The target was a KaiB domain protein from Desulfobacterales.

Target sequence: MERYIFNLFIAGQDKVNKIAIKSLTSICEKYLKNNYELNIIDIEEHPEIADKKKIIAIPTLIKELPDPVQKIIGDLSDIKNLEIELGLENL

Starting antibody Fv, numbered sequentially along each chain: VH: EVQLQQSGAELVRPGALVKLSCKASGFSSKYYRIHWVKQRPEQGLEWIGWIIVALGITIYDPRFRGKASITADTSSNTAYLQLSSLTSEDAAVYYCATDIGLEKTALDYWGQGTTLTVSA VL: DIQMTQSPSSLFASLGGKVTITCKASQDIKNYLAWFQHKPGKGPRLLIHYTNKLQPGIPSRFSGSGSGRDYSFSISNLEPEDIATYYCLQFINGRTFGGGTKLEIK

Backbone model:
């Protein structure tokens, strides 16, 4: 199983950001247990990173590994769609 | 400024259980990670695992599953390392270290270490 | 599980000289590698992250390079304060330290 590295960009603690965290952590623990790294980056705390990474919408999920890099923007509450977009539905 | 303050030295008996603490301060990031690292003389540094304090999510090195349990108290920004069924192999200096959970950063800040001695 | 082979295990050098330490990973770690300095009685100190990114406050005589499985760390213009043990760390999958290199100055 390939190693997954996720960078999840949020802004503050509103419902959309908390749901994004829950959705991603649920998927990671279900499909990728012990095979992932998860970085949760609050752009209110680190605005320089949002500028450097050109993050224009929140939440934004970037899968850095495995290749190719994927960027998923917006509401991450649809777990089944997130599984499909990440290519995890057949695991 | 980020600071990690570890609990004091411990002297324990074989077969016992110990819980070490690491209090973090000076973070602006909510989703920082605390790592635990073991150092024995002549054996170098061994990574035990990490916890995202705000979420309670842990990852362990396979060699420490069943030996180590990492927990946290978010209200006090304190992470804990519990070691069970202690033997002489567990006698070591234990460090906590942190990164702020940013991409491509690694163990930026370290505590002073806690010495664990296991009596005969 | 990623293994890190660090060489040499110990090293003697002269003041003002240059030393190079290597780490070889058991698989491609895609530059997810850091270098630490460890002195007795203190916690380790991060010198270089992500292969070649010098930490703030670390002198430019410290440098790192490499890619894939093969990484190098160098100290130029050695000073007495550089007496320490140095470790590499992979951080792409869990964390694995190299075996360490004890630097002494004669």
């Amino acid at each position: 199983m390939e190693r997954y590295i996720f960078n999840l960009f949020i802004a503050g603690q509103d419902k959309v950001n908390k749901i994004a965290i829950k959705s991603l952590t649920s998927i990671c623990e279900k499909y990728l247990k012990n095979n992932y790294e998860l970085n949760i980056i609050d752009i209110e705390e680190h605005p320089e990173i949002a500028d450097k990474k050109k993050i224009i919408a929140i939440p934004t999920l970037i899968k850095e590994l495995p290749d190719p890099v994927q960027k998923i923007i917006g509401d991450l509450s649809d777990i089944k769609n997130l599984e499909i977009e990440l290519g995890l539905e057949n695991l | 400024e980020v600071q990690l303050q570890q609990s004091g030295a411990e002297l324990v008996r074989p077969g016992a259980l110990v819980k070490l603490s690491c209090k973090a301060s000076g973070f602006s990031s909510k989703y920082y990670r605390i790592h635990w690292v073991k150092q024995r003389p002549e054996q170098g540094l061994e990574w035990i695992g990490w916890i995202i304090v705000a979420l309670g999510i842990t990852i362990y090195d396979p060699r420490f599953r069943g030996k180590a349990s990492i927990t946290a108290d978010t209200s006090s920004n304190t992470a804990y390392l519990q070691l069970s069924s202690l033997t002489s192999e567990d006698a070591a200096v234990y460090y906590c270290a942190t990164d702020i959970g940013l991409e491509k950063t690694a163990l930026d800040y370290w505590g002073q270490g806690t010495t664990l001695t296991v009596s005969a | 599980d990623i293994q890190m082979t660090q060489s040499p295990s110990s090293l003697f050098a002269s003041l003002g000289g240059k030393v190079t330490i290597t780490c070889k990973a058991s698989q491609d770690i895609k530059n997810y590698l850091a270098w630490f300095q460890h002195k007795p009685g203190k916690g380790p100190r991060l010198l270089i992250h992500y292969t070649n990114k010098l930490q703030p406050g670390i002198p430019s005589r410290f440098s790192g390079s490499g890619s894939g499985r093969d990484y190098s760390f160098s100290i130029s213009n050695l000073e007495p304060e550089d007496i320490a043990t140095y470790y590499c760390l992979q951080f792409i999958n869990g964390r694995t330290f190299g075996g360490g290199t004890k630097l002494e100055i004669k």

Every structure and binding effect described here was a computed prediction, presumably a reasonable guess, and none was measured.

## Heavy-chain Glu103Asp

Heavy-chain Glu103Asp was worth a look, because it left predicted binding about where it was. The shorter acid still rested against target Asn7 and stayed near the like-charged Glu64, but lost the salt bridge to target Lys53. That loss had no evident cost, and the starting design remained the parent.

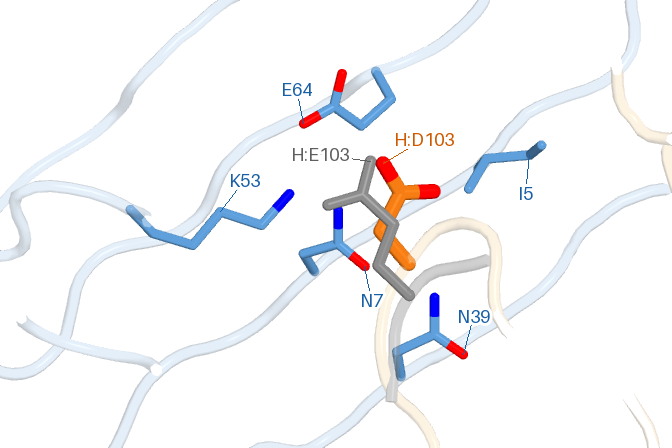
Heavy-chain Glu103Asp, with the old side chain in gray, the new one in orange, and target Ile5, Asn7, Asn39, Lys53 and Glu64 in blue. In every panel, a dashed line is a polar contact in that particular model; the description keeps to bonds found in a majority of the models.

## Heavy-chain Gly101Tyr with light-chain Asn93Thr

Heavy-chain Gly101Tyr with light-chain Asn93Thr made the modelled antibody bind much as before. Glycine had grazed target Asn39, Ile40 and Ile41, while tyrosine only brushed target Ile49, so the ring apparently found little to rest on. Threonine preserved asparagine's hydrogen bond and packing with target Arg3. Neither substitution was kept.

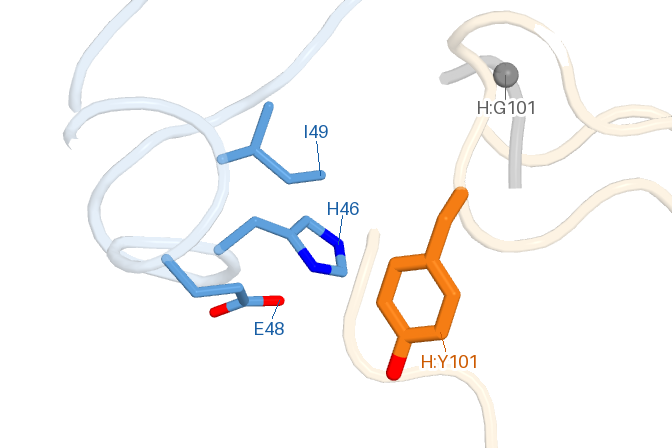
Heavy-chain Gly101Tyr beside target His46, Glu48 and Ile49, with the parent overlaid on the variant's pose.

## Heavy-chain Ser29Pro

Heavy-chain Ser29Pro: no real change in predicted binding. Both residues only skimmed target Glu45 and His46. Some contacts disappeared elsewhere, including the hydrogen bond from heavy-chain Lys30 to target Gln13, without a clear penalty. The parent stayed.

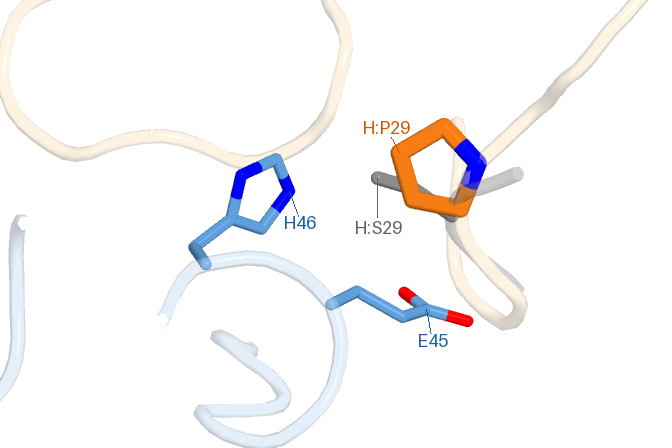
Heavy-chain Ser29Pro near target Glu45 and His46.

## Heavy-chain Ile100Val

My read on heavy-chain Ile100Val was probably no real difference in computed affinity. Isoleucine had scarcely reached target His46, and valine made no lasting contact, so trimming this side chain seemingly removed little of use. The parent was retained.

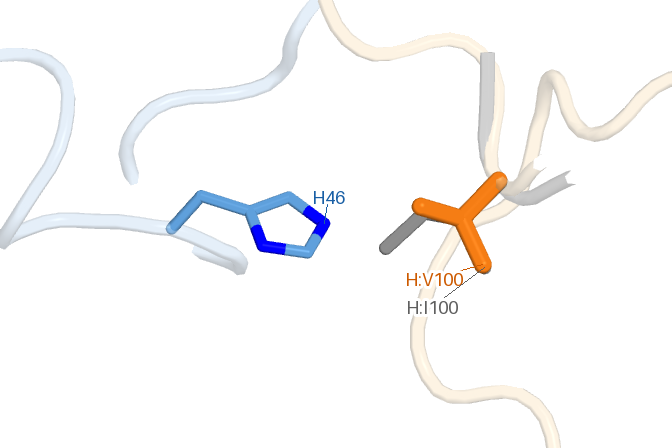
Heavy-chain Ile100Val with target His46.

## Heavy-chain Arg33Tyr with light-chain Ile92Phe

Heavy-chain Arg33Tyr with light-chain Ile92Phe deserved a look, because it impaired predicted binding. Arginine had formed a salt bridge with target Glu37 and hydrogen bonds to target Asn39 and the Leu38 backbone. Tyrosine kept only the backbone bond. Phenylalanine still lay against target Leu65 but lacked isoleucine's backbone hydrogen bond to target Arg3. Either substitution could have been responsible, and both were dropped.

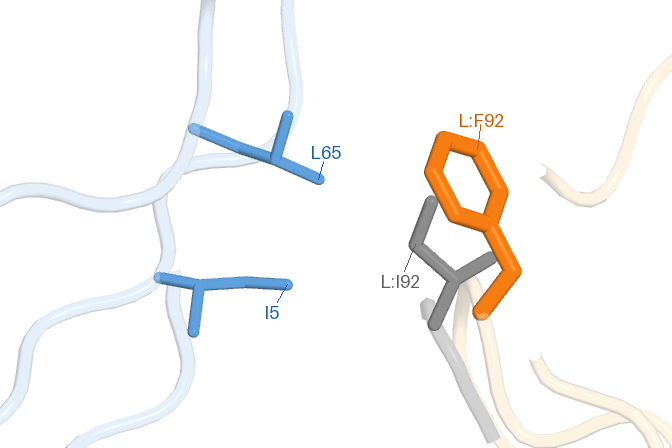
Light-chain Ile92Phe beside target Ile5 and Leu65.

## Heavy-chain Arg33Tyr with light-chain Asn93Tyr

Pairing heavy-chain Arg33Tyr with light-chain Asn93Tyr made the modelled antibody bind worse. Heavy-chain Tyr33 again gave up target Glu37 and Asn39, while light-chain Tyr93 leaned on target Arg3 without asparagine's hydrogen bond. Lost polar contacts were a plausible cause at either site, and the parent stood.

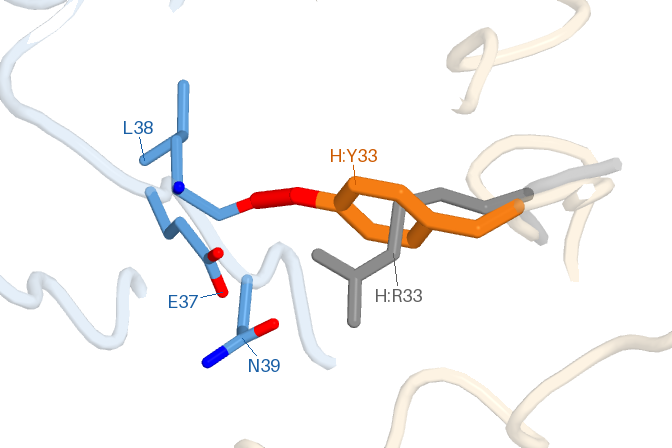
Heavy-chain Arg33Tyr with target Glu37, Leu38 and Asn39.

## Heavy-chain Arg33Gln

Heavy-chain Arg33Gln: essentially unchanged predicted binding. Glutamine lost the salt bridge to target Glu37, but its amide maintained the hydrogen bonds to target Leu38 and Asn39. Those bonds may have mattered more than the charge, although a new salt bridge between heavy-chain Lys104 and target Glu64 could have compensated. The parent kept its arginine.

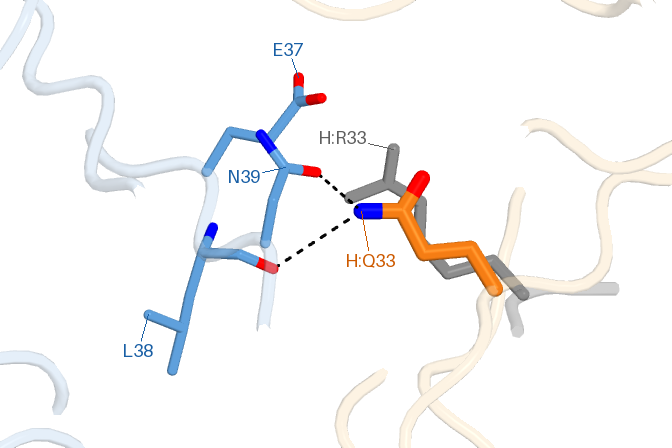
Heavy-chain Arg33Gln with target Glu37, Leu38 and Asn39.

## Heavy-chain Gly101Met

I read heavy-chain Gly101Met as a probable gain in computed affinity. Where glycine had offered almost no contact, methionine settled against target Asn39 and Ile40, and heavy-chain Arg33 added packing with target Glu37. The flexible side chain likely filled space along this strand that the earlier tyrosine had not occupied. This variant became the parent.

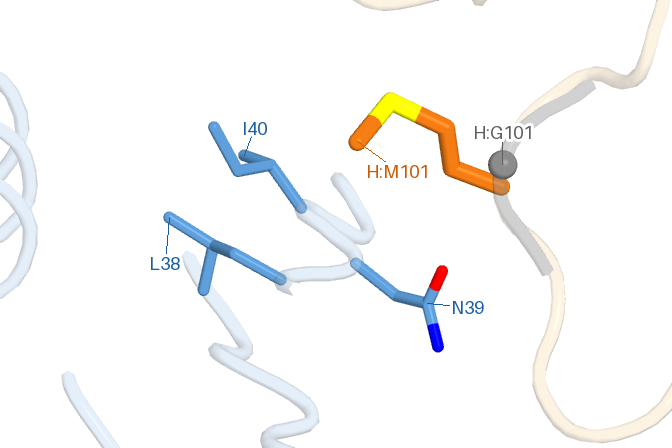
Heavy-chain Gly101Met beside target Leu38, Asn39 and Ile40.

## Heavy-chain Arg33Val

Heavy-chain Arg33Val merited attention, because it weakened predicted binding. All of arginine's contacts with target Glu37, Leu38 and Asn39 vanished. Valine has no polar side-chain group and was presumably too short to reach the strand. It was not carried forward.

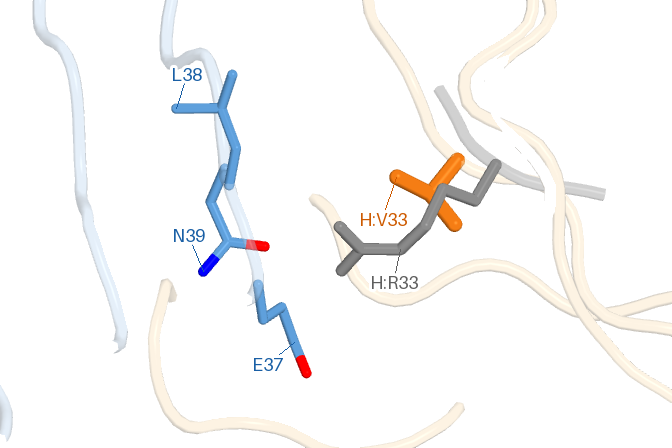
Heavy-chain Arg33Val with target Glu37, Leu38 and Asn39.

## Heavy-chain Lys30Ser

Heavy-chain Lys30Ser made the modelled antibody bind better. Lysine had rested on target Gln13 but placed its positive charge near target Lys18. Serine instead hydrogen-bonded to target Glu45 through both backbone and side chain, and heavy-chain Ser29 gained a hydrogen bond to target His46. Relieved repulsion and the new bonds probably both helped, and this variant became the parent.

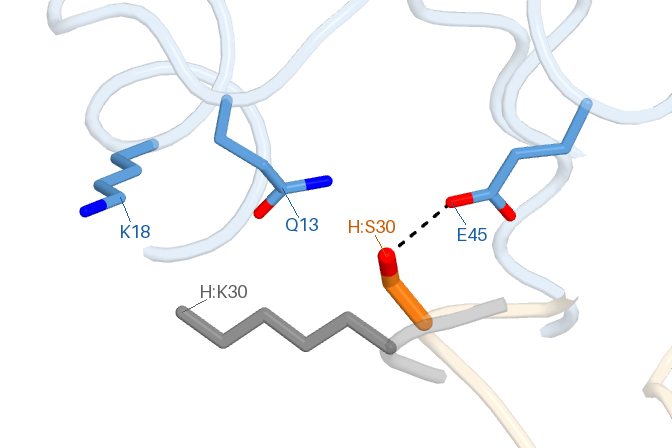
Heavy-chain Lys30Ser among target Gln13, Lys18 and Glu45.

## Heavy-chain Ile57Met and Glu103Asp

Heavy-chain Ile57Met with Glu103Asp: a better predicted binder. Methionine pressed against target Thr25, which isoleucine had only brushed in the parent. Aspartate held the salt bridge to target Lys53 and lay against target Asn7 and the like-charged Glu64, which now paired with heavy-chain Lys104. Glu103Asp alone had been neutral, but in a different parent, so the credit could not be assigned. Both substitutions entered the new parent.

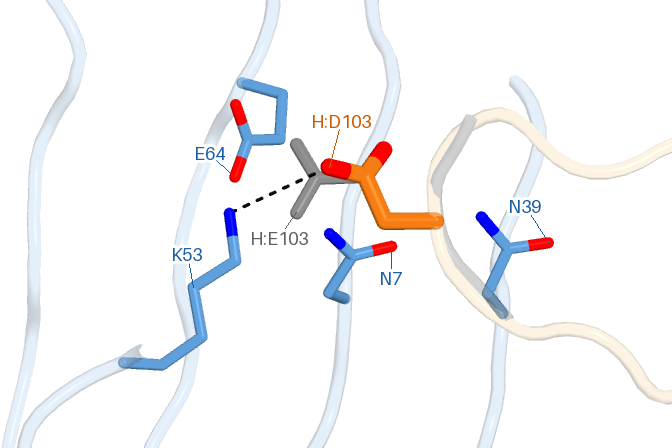
Heavy-chain Glu103Asp with target Asn7, Asn39, Lys53 and Glu64.

## Light-chain Tyr32Ala

My read on light-chain Tyr32Ala was probably a large loss in computed affinity. Tyrosine had covered target Ile5 and Leu65, and with alanine the complex could not be modelled reliably. The ring may have anchored the light chain on this hydrophobic patch, though there were no trustworthy new contacts to compare. The parent stayed.

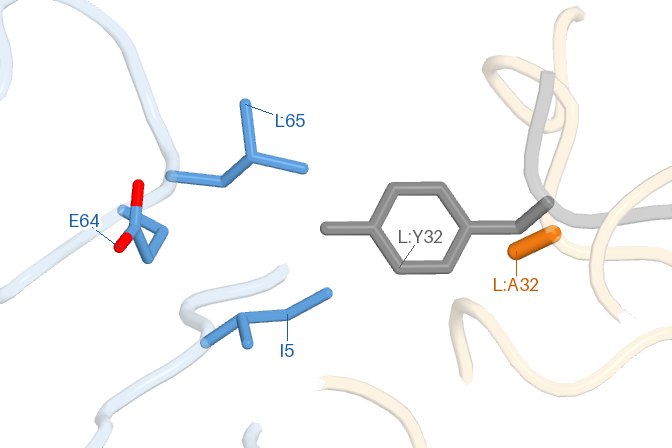
Light-chain Tyr32Ala with target Ile5, Glu64 and Leu65.

## Heavy-chain Leu102Phe

Heavy-chain Leu102Phe was worth examining, because it impaired predicted binding. Leucine had nestled among target Ile41, His46 and Ile49, whereas phenylalanine kept only the isoleucines. Heavy-chain Ser29 and Ser30 also lost their hydrogen bonds to target His46 and Glu45, suggesting that the bulkier ring disturbed the neighboring fit. Leucine was retained.

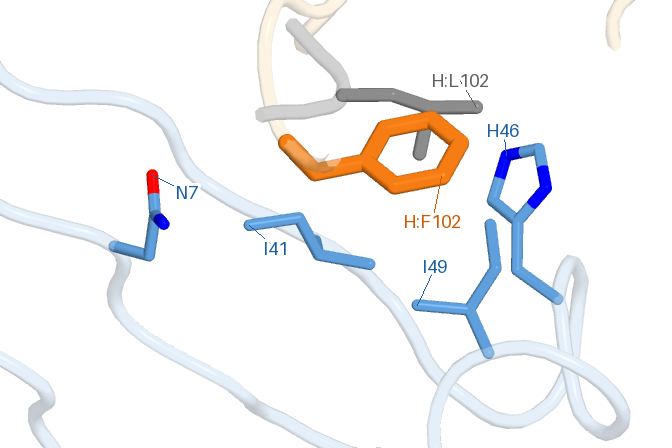
Heavy-chain Leu102Phe among target Asn7, Ile41, His46 and Ile49.

## Light-chain Tyr32Trp and Phe91Trp

Light-chain Tyr32Trp with Phe91Trp made the modelled antibody bind worse. Light-chain Trp32 kept target Ile5 but lost Leu65, and light-chain Trp91 lost phenylalanine's faint contact with target Glu37. Heavy-chain contacts shifted too, with Met57 gaining packing and Tyr31 losing some. The larger rings may have changed how the antibody sat, but neither could be singled out, and neither was kept.

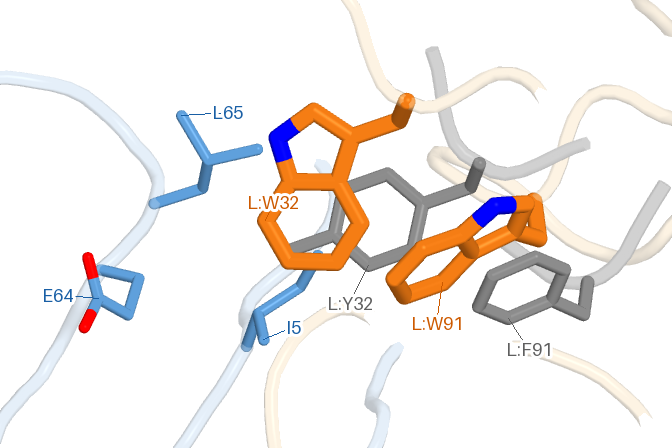
Light-chain Tyr32Trp and Phe91Trp with target Ile5, Glu64 and Leu65.

## Heavy-chain Met101Gly with light-chain Lys30Arg

Heavy-chain Met101Gly with light-chain Lys30Arg: a worse predicted binder. Restoring glycine removed the packing against target Asn39 and Ile40. Arginine kept lysine's contact with target Leu65 and added a salt bridge to target Asp67. Given methionine's earlier benefit on its own, its removal was the likelier cause. The parent was unchanged.

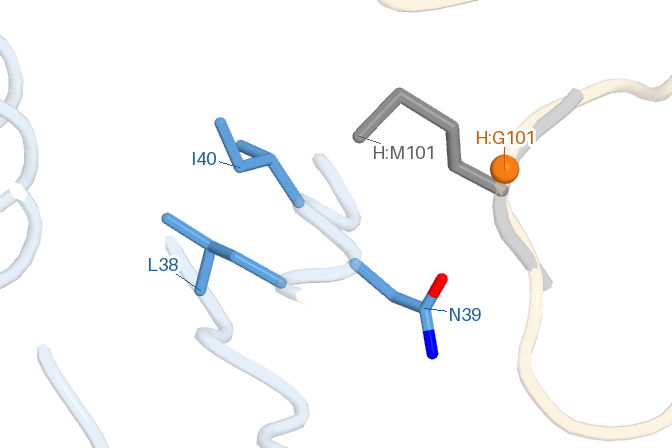
Heavy-chain Met101Gly beside target Leu38, Asn39 and Ile40.

## Light-chain Asn93Asp

I read light-chain Asn93Asp as a probable loss in computed affinity. Asparagine's hydrogen bond to target Arg3 became a salt bridge, so the local contacts did not explain the decline. Elsewhere, heavy-chain Ser29 and Ser30 lost their bonds to target His46 and Glu45 as heavy-chain Ser28 took over that glutamate, perhaps a poorer arrangement. The variant was set aside.

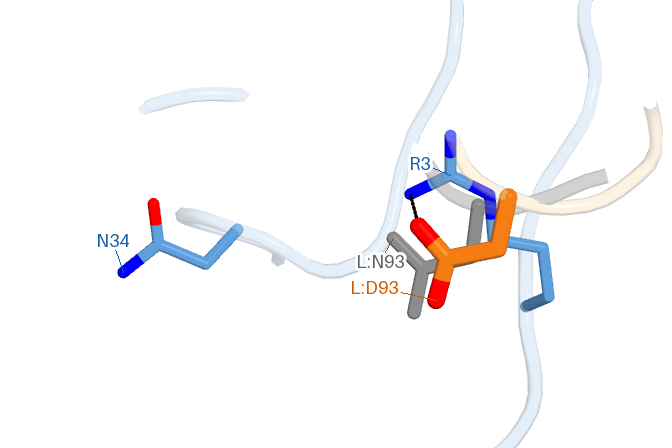
Light-chain Asn93Asp near target Arg3 and Asn34.

## Heavy-chain Arg33Met

Heavy-chain Arg33Met deserved a look, because it greatly impaired predicted binding. Methionine still lay against target Glu37 but made neither the salt bridge nor the hydrogen bonds to target Leu38 and Asn39. The bonds from heavy-chain Ser29 and Ser30 also disappeared. As with valine, a nonpolar side chain seemed ill suited to this polar site, and the parent stayed.

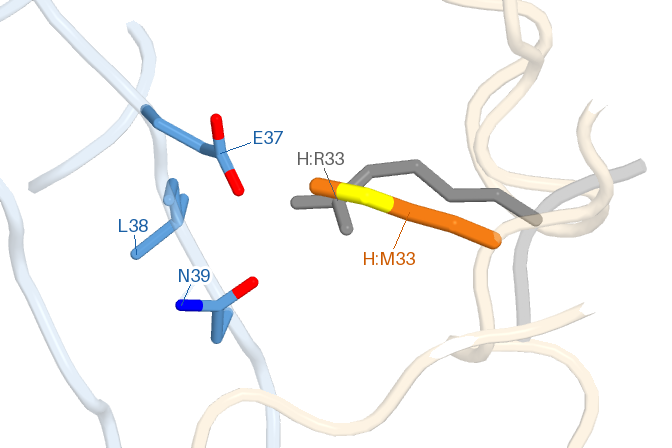
Heavy-chain Arg33Met with target Glu37, Leu38 and Asn39.

## What the predictions favored

The best design carried heavy-chain Lys30Ser, Ile57Met, Gly101Met and Glu103Asp, and was predicted to bind far better than the start, with a confidently modelled interface.

Final sequence: VH: EVQLQQSGAELVRPGALVKLSCKASGFSSSYYRIHWVKQRPEQGLEWIGWIIVALGMTIYDPRFRGKASITADTSSNTAYLQLSSLTSEDAAVYYCATDIMLDKTALDYWGQGTTLTVSA VL: DIQMTQSPSSLFASLGGKVTITCKASQDIKNYLAWFQHKPGKGPRLLIHYTNKLQPGIPSRFSGSGSGRDYSFSISNLEPEDIATYYCLQFINGRTFGGGTKLEIK

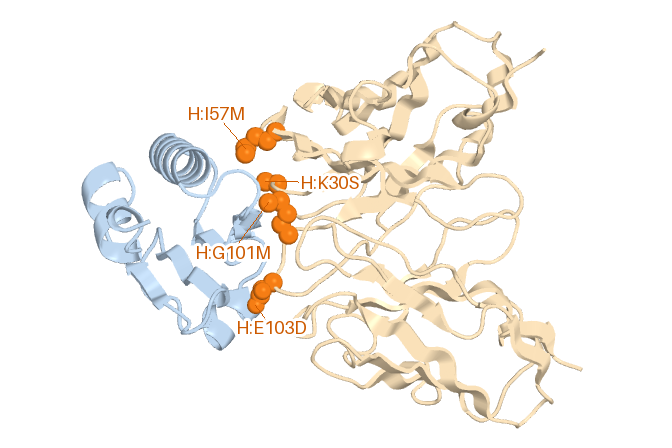
The whole final complex, with the target in pale blue, the antibody in pale orange and the substituted side chains as orange spheres.

Along the target strand from Glu37 to Ile41, the predictions favored hydrogen bonding beside close packing. Heavy-chain position 33 did best with arginine or glutamine, which reached both target Leu38 and Asn39, while heavy-chain Met101 and Leu102 supplied the packing. A small polar residue suited heavy-chain position 30, between target Lys18 and Glu45. Heavy-chain Met57 and Asp103 were favored as a pair.

In the light chain, the predictions favored Tyr32 over target Ile5 and Leu65, and a neutral hydrogen-bonding residue at position 93 facing target Arg3. Heavy-chain Tyr31, against target Ile10, Ile21 and Ile40, and light-chain Arg95, paired with target Glu37, also formed part of the interface but were never varied.

The predictions argued against nonpolar residues at heavy-chain position 33, lysine at 30, glycine at 101 and phenylalanine at 102, and against removing the light-chain Tyr32 ring. Larger aromatic residues never brought a predicted gain, and an added salt bridge did not guarantee one.